Orotate phosphoribosyltransferase, an enzyme of pyrimidine biosynthesis, presents a chemically mixed site. Aromatic and aliphatic side chains lie among loops rich in serine, threonine and glycine, with charges of both signs nearby. A binder has to cover nonpolar surface while finding partners for the polar groups it buries. Every structure and binding effect described here is inferred by computation, and none has been measured.

Target sequence: MGGNQILKQIIAKHLLDIQAVFLRPNEPFTWASGILSPIYCDNRLTLSFPEVRNDVASGISKLVKEHFPEAEMIAGTATAGIPHAALAADHLNLPMCYVRSKPKAHGKGNQIEGAVQEGQKTVVIEDLISTGGSVLEACAALQAAGCEVLGVVSIFTYGLPKAEEAFAKAELPYYSLTDYDTLTEVALENGNIHSDDLKKLQTWKRNPESKDWFKK

Starting design, a 66-residue minibinder: QRAATPEQARDFFYVAMEADRYAPRHRDEDDEDFRRVIAILKRYKESGGQLSAEDLRWAKRLLGLR

The predicted pose of the binder on its target:
Amino acid sequence: MGGNQILKQIIAKHLLDIQAVFLRPNEPFTWASGILSPIYCDNRLTLSFPEVRNDVASGISKLVKEHFPEAEMIAGTATAGIPHAALAADHLNLPMCYVRSKPKAHGKGNQIEGAVQEGQKTVVIEDLISTGGSVLEACAALQAAGCEVLGVVSIFTYGLPKAEEAFAKAELPYYSLTDYDTLTEVALENGNIHSDDLKKLQTWKRNPESKDWFKK
Amino acid sequence: QRAATPEQARDFFYVAMEADRYAPRHRDEDDEDFRRVIAILKRYKESGGQLSAEDLRWAKRLLGLR
Repeated sequence: MGGNQILKQIIAKHLLDIQAVFLRPNEPFTWASGILSPIYCDNRLTLSFPEVRNDVASGISKLVKEHFPEAEMIAGTATAGIPHAALAADHLNLPMCYVRSKPKAHGKGNQIEGAVQEGQKTVVIEDLISTGGSVLEACAALQAAGCEVLGVVSIFTYGLPKAEEAFAKAELPYYSLTDYDTLTEVALENGNIHSDDLKKLQTWKRNPESKDWFKK
Repeated sequence: QRAATPEQARDFFYVAMEADRYAPRHRDEDDEDFRRVIAILKRYKESGGQLSAEDLRWAKRLLGLR
């Protein structure tokens, strides 16, 4: 998919340019959880930039048409995935629902907002895939409601081995507009990072639970 | 459970990573589940690696990491 590599580069450049994503291999972030990371990512910022937001919506629509042409419904993942799912569903002229992160106490286990039909072929939209856990739980909720989940499309994935394992076990394909590897390549070309930093960034991706990527 | 096994520690790291995937932006202050995940992480770090099996099961179910 040569055209998809161009899309990955365009979206990665957008994310860097609007500062939705930062790479700091030499001054790492400490996440609220205490994780030491060379990357900060908040794709919710894309909503504030119409050109970027429109390119994201068009890109998601393109991936759905290419990989899931039989799609009959778009499902958003609460909360960050919902706006992008709505815009993609509009591009595709498809119905939409969305999945809550967990059932409401008054919802009696119902996680789906919107109308669904038994056997409805559904593509799930997520904004960011880290381990895959949250989006795969959303997929399971849709399956329990009777949907045929075709797969997942997201804006960004870290491409972690943990996520690849989780999606393989679930037997669900996933595709992202862009990914960590493309982002680091574009960041190098743009001068956001130096070539000396690439090994640190690759080491973190292989084993983010270790601080070895940052050791001297 | 007293000291976490290497597998439990790795699983808990990914629970934390999933919960905090939008760091460093503040999460909703009313998100009790996220606050509970963070509290569990702080106790784990401060105890030198002790992690209750009950807390791990709860967090994994919350975040879909089974």

Mutations always refer to the binder. The starting design, which has no reliably predicted placement on the target, is the first running best.

## Trial 1: position 18

With E18→S, affinity for the target will probably decrease. The mutation replaces an acid on helix 1 with a short hydroxyl side chain. Neither version docks convincingly, so no contact can be blamed.

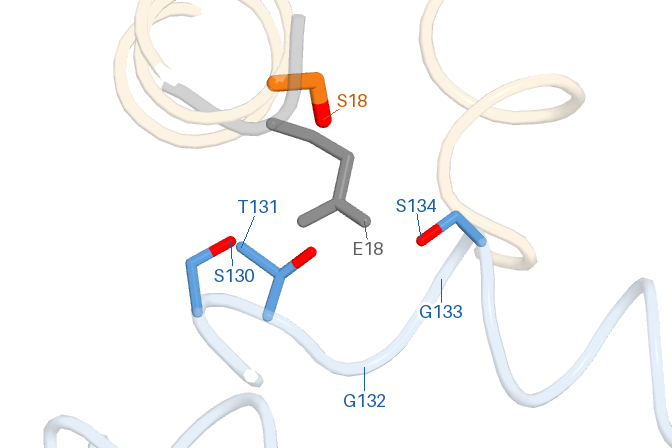
E18→S beside target residues S130 to S134, with the old side chain gray, the new one orange and the target blue. Throughout, dashed lines are the polar contacts of just the one model drawn; some don't hold up in repeat predictions, and the text doesn't count them.

## Trial 2: positions 18, 33 and 63

Following E18→Q + D33→Q + L63→I, predicted binding is reduced. Acids on helices 1 and 2 become neutral amides, and helix 3 gains a β-branched residue. The placement stays uncertain, and the effects cannot be separated.

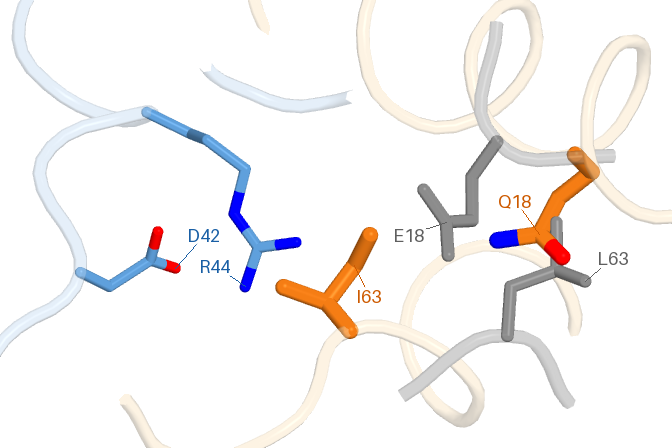
E18→Q and L63→I with target D42 and R44, the old binder overlaid on the new pose.

## Trial 3: positions 18, 20 and 25

The binder bearing E18→L + D20→G + R25→H is predicted to engage the target less tightly than the running best. Helix 1 loses charged side chains and takes on glycine, which may loosen it. There are no dependable contacts to compare.

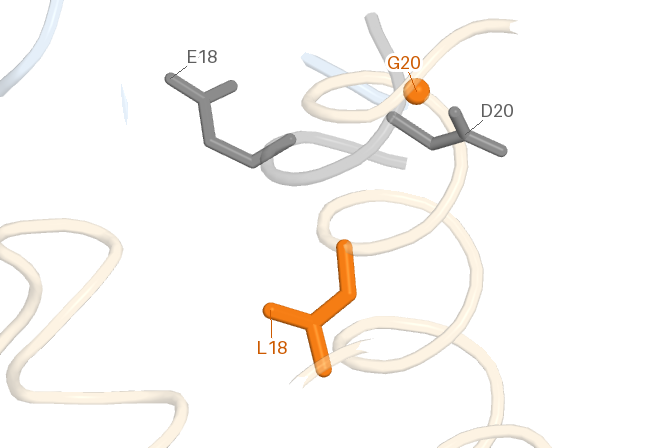
E18→L and D20→G, the old binder overlaid on the new pose, with no target residue in range.

## Trial 4: positions 11, 16 and 25

For D11→F + A16→P + R25→M, binding is expected to fall relative to the running best. Proline lacks the backbone NH that a helix relies on, so it may distort helix 1. That is conjecture, given the accompanying mutations and the unresolved pose.

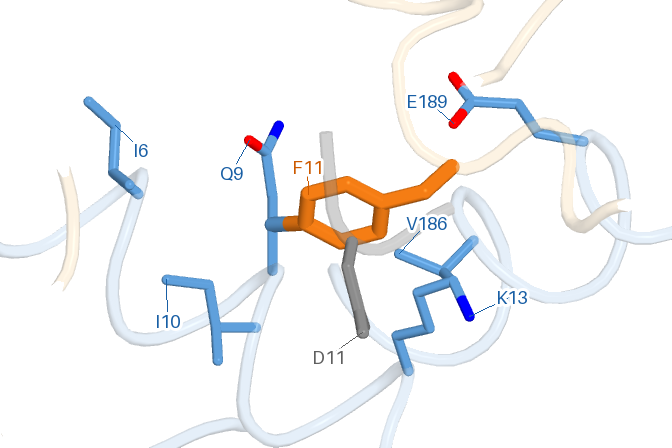
D11→F near target I6, I10, K13 and V186, the old binder overlaid on the new pose.

## Trial 5: positions 16, 18 and 25

Modelling indicates that A16→S + E18→D + R25→M hurts binding. Aspartate keeps the charge at position 18 with a shorter reach, and both it and serine favor helices less than the residues they replace. No trustworthy interface emerges to explain the result.

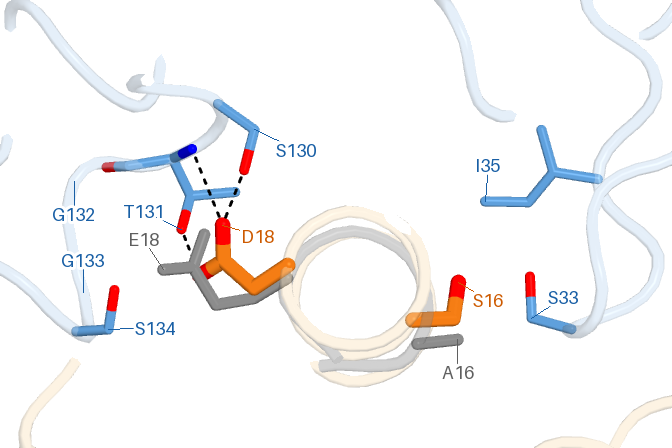
E18→D and A16→S with target S33, I35 and S130 to S134.

## Trial 6: positions 14, 18 and 25

With Y14→I + E18→Q + R25→M, affinity is likely to drop. Helix 1 gives up an aromatic ring, an acid and a base together, and the model still cannot place the binder.

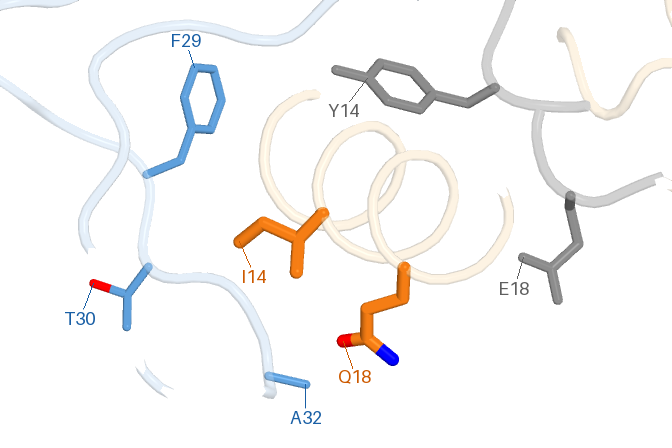
E18→Q and Y14→I with target F29, T30 and A32, the old binder overlaid on the new pose.

## Trial 7: position 18

After E18→L alone, computed binding is weaker. Contacts again offer no explanation. Since serine and leucine each do worse in isolation, the glutamate may supply something that neither a small polar nor a hydrophobic side chain can.

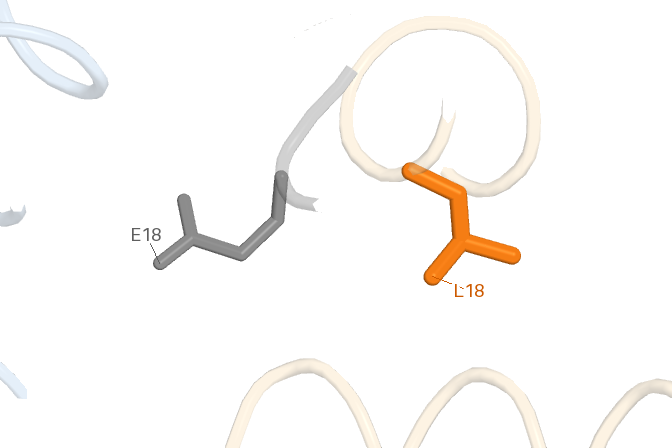
E18→L, the old binder overlaid on the new pose, with no target residue in range.

## Trial 8: position 25

The binder carrying R25→K is predicted to hold the target about as tightly as the running best. Lysine preserves a long, positive side chain, and the pose remains unsettled. The starting design stays in place.

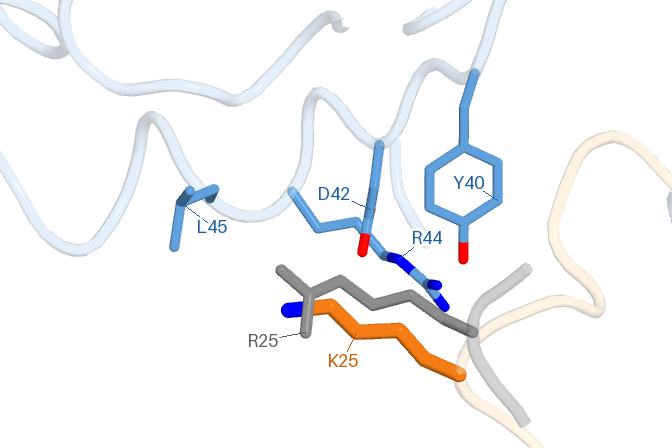
R25→K with target Y40, D42, R44 and L45.

## Trial 9: positions 14, 18 and 22

For the Y14→K + E18→Q + Y22→I variant, binding is expected to decrease. Helix 1 loses aromatic surface and becomes more positive, but without a credible pose the cause is open.

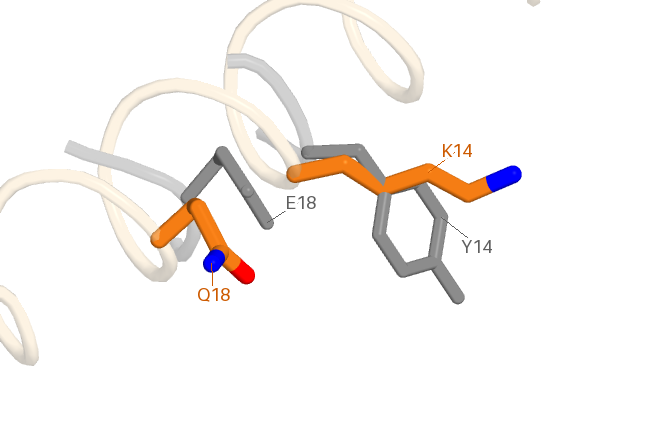
E18→Q and Y14→K, the old binder overlaid on the new pose, with no target residue in range.

## Trial 10: positions 21, 38 and 54

Evaluation of R21→Q + I38→L + E54→A predicts a large improvement in binding. The binder now adopts a well-defined pose, with Q21 on helix 1 resting against target L128. L38 on helix 2 and A54 on helix 3 make no consistent contact with the target.

A shorter, neutral amide may fit beside that leucine more easily than arginine, while leucine and alanine may stabilize their helices. No variant separates these possibilities. All three mutations carry forward in the new running best.

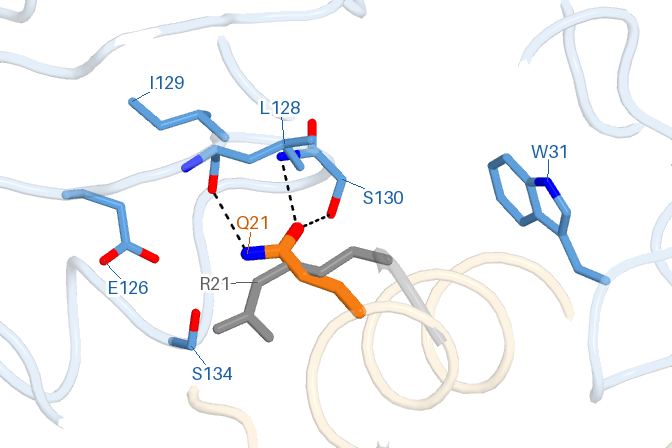
R21→Q with target W31, E126, L128, I129, S130 and S134.

## Trial 11: positions 17, 20 and 31

With M17→L + D20→S + D31→W, affinity will probably fall sharply. In the running best, M17 on helix 1 nestles against target W31, L160, W204 and P208. Nearby D20 touches target W31 and hydrogen-bonds to the S33 side chain and the backbone of A32 and S33. The binder's loop residue D31 forms a salt bridge with target K102.

The variant has no reliable pose. Branched leucine may fit less well than flexible methionine, serine may not replace a carboxylate's hydrogen bonds, and tryptophan cannot form the salt bridge. Any of these could contribute.

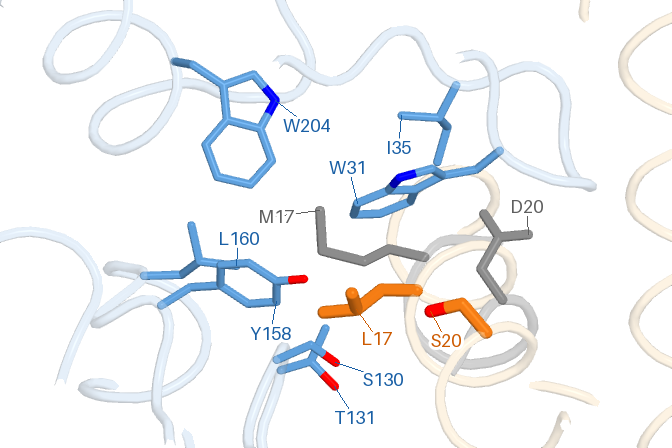
M17→L and D20→S with target W31, I35, L160 and W204, the variant overlaid on the earlier pose.

## Trial 12: position 30

Following D30→P, modelled binding is reduced. This loop position has no lasting target contact in either form, but the interface shifts elsewhere. Binder A16 gains packing on target I35, and binder E18 on G133 and S134, while binder Y44 and K45 lose theirs on target S33. Proline may reshape the loop and so move helix 2.

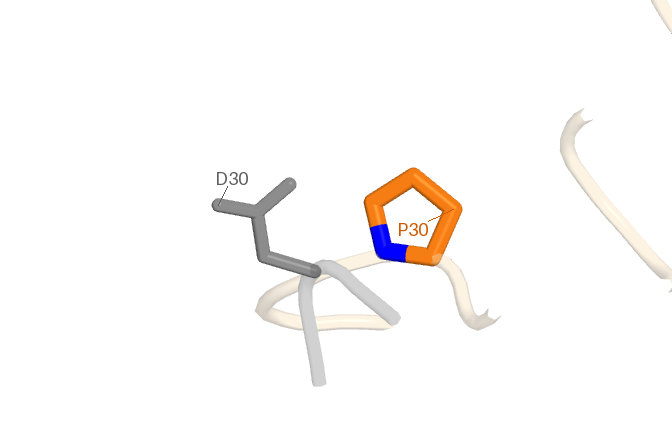
D30→P, with no target residue in range.

## Trial 13: position 13

The binder bearing F13→V is predicted to engage the target far less tightly than the running best. F13 on helix 1 lies against target I35, P208 and E209, and with valine the pose becomes unreliable. Valine is also hydrophobic, so the loss probably reflects the reach and broad face of the ring, perhaps along with valine's poorer fit to a helix.

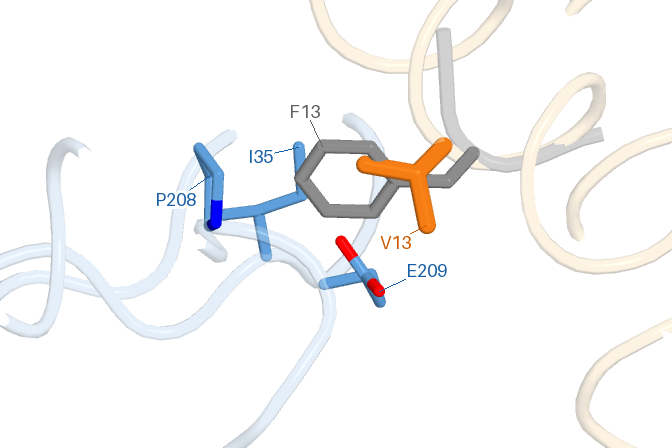
F13→V with target I35, P208 and E209.

## Trial 14: position 66

For R66→Q, binding is expected to decline. The terminal arginine only grazes target K169, and glutamine holds no regular contact. Binder A16 picks up target I35 and binder Y22 picks up S101, but binder Y44 and K45 leave target S33, and K45 also leaves G34. The local contact does not explain the decline, though losing helix 2 packing, as in trial 12, might.

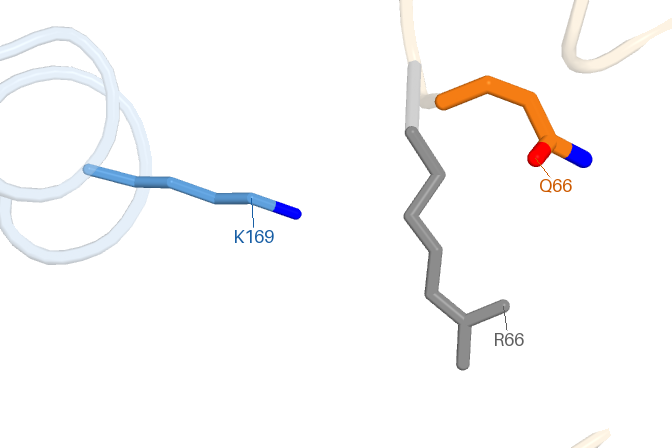
R66→Q with target K169.

## Trial 15: positions 10, 64 and 65

Modelling suggests that R10→K + G64→L + L65→Q greatly hurts binding. Beforehand, R10 on helix 1 forms a salt bridge with target E209. In the binder's tail, G64 brushes target G133 and E137, and L65 rests on T131. Afterwards no pose is dependable. Lysine keeps the charge but lacks arginine's hydrogen-bonding geometry, leucine may crowd the tail, and glutamine makes a nonpolar contact polar. Their shares are unknown.

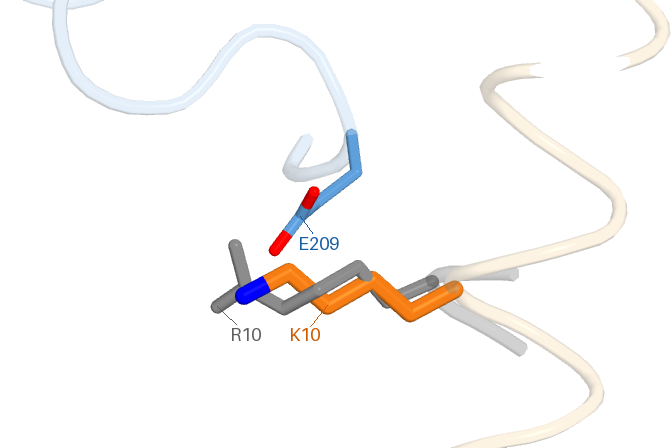
R10→K with target E209.

## Trial 16: positions 13, 33 and 45

With F13→N + D33→Y + K45→S, affinity is likely to drop steeply. The mutations remove the ring against target I35 and P208, the helix 2 acid touching target K102, and the long side chain lying across target S33 and G34. The model can no longer place the binder with confidence. Given trial 13, losing the ring might suffice, although the other mutations may add to it.

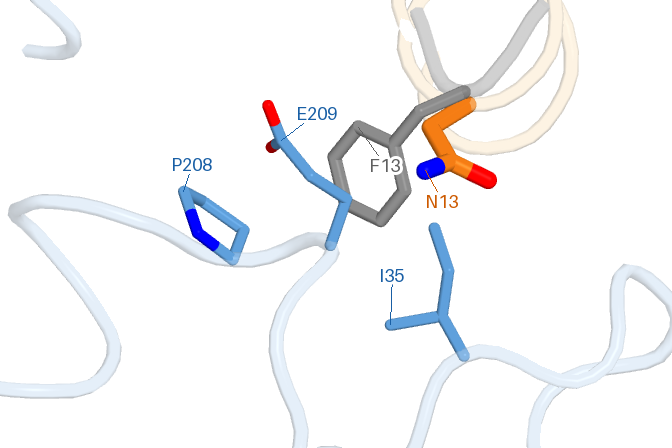
F13→N with target I35, P208 and E209.

## Trial 17: positions 13, 45 and 62

After F13→M + K45→L + L62→Y, predicted binding is much weaker. The F13 and K45 contacts are at stake again, whereas L62 on helix 3 only skims target E137. The defined pose disappears. Every replacement tried for F13 lacks its ring and accompanies a large loss, which suggests that shape matters, but methionine is not tested alone.

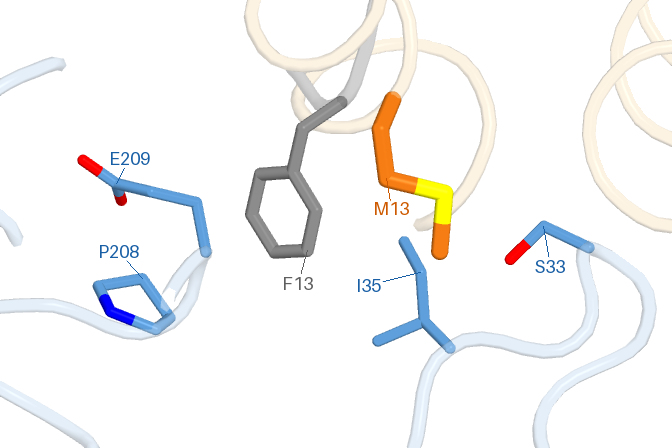
F13→M with target S33, I35, P208 and E209, the variant overlaid on the earlier pose.

## Trial 18: position 24

The binder carrying P24→I is predicted to engage the target far more tightly than the running best. P24, near the end of helix 1, offers only a backbone hydrogen bond to target R44. Isoleucine keeps that bond and adds packing against target Y40 and D42.

Elsewhere, binder Q21 gains a hydrogen bond to target Y158, binder R25 a backbone hydrogen bond to target R44, and binder R27 a salt bridge with target D42. Binder M17 loses touch with target W204. A larger nonpolar side chain and release from proline's constraint plausibly let this end of the helix settle into the site. The mutation is kept.

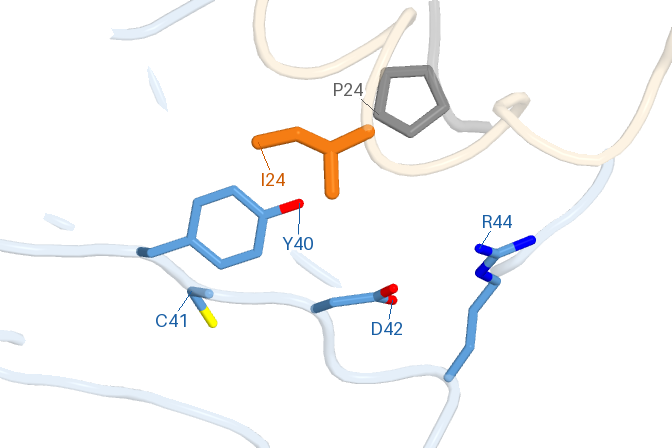
P24→I with target Y40, C41, D42 and R44.

## What the target asks of a binder

The best design overall carries R21→Q + P24→I + I38→L + E54→A. It has a confidently modelled interface and is predicted to bind far better than the start.

Final design: QRAATPEQARDFFYVAMEADQYAIRHRDEDDEDFRRVLAILKRYKESGGQLSAADLRWAKRLLGLR

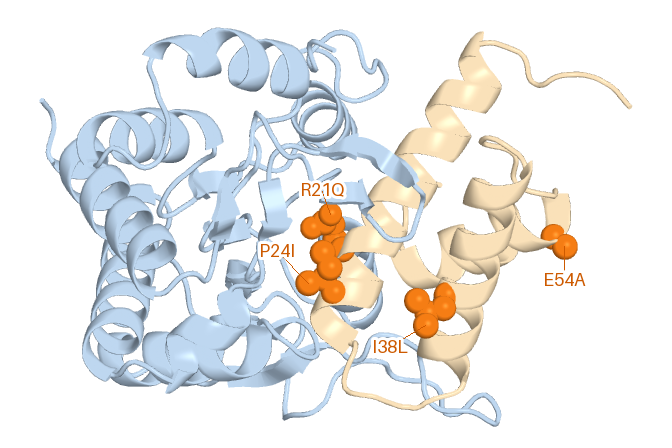
The final complex, with the target pale blue, the binder pale orange and side chains that differ from the start as orange spheres.

The predictions favor an interface carried by helix 1. Single mutations support an aromatic ring at position 13, against target I35 and P208, and a branched hydrophobe at 24, against target Y40. Between them, binder Y14 and M17 cover target T131 and P208, with M17 also reaching W31 and L160.

The target's polar groups appear to want matched partners. Glutamate at binder position 18 hydrogen-bonds to S130, T131 and S134, which may explain why its replacements fare poorly. Aspartate at 20 secures target A32 and S33, and glutamine at 21 fits against L128 while bonding to Y158.

Around this core, binder R10 pairs with target E165 and E209, binder R27 with D42, binder D33 with K102, and binder R66 with E137. R10 and R27 also sit near like charges, target K162 and R44 respectively. Binder L41, Y44 and K45 cover target S33, while binder L63 makes a backbone hydrogen bond with target S134 and binder L65 rests on T131 and G133. Most of these roles are read from the model without an isolated test.

The predictions argue against shrinking F13, replacing E18 or R66, putting proline at 24 or 30, and pulling helix 2 away from target S33.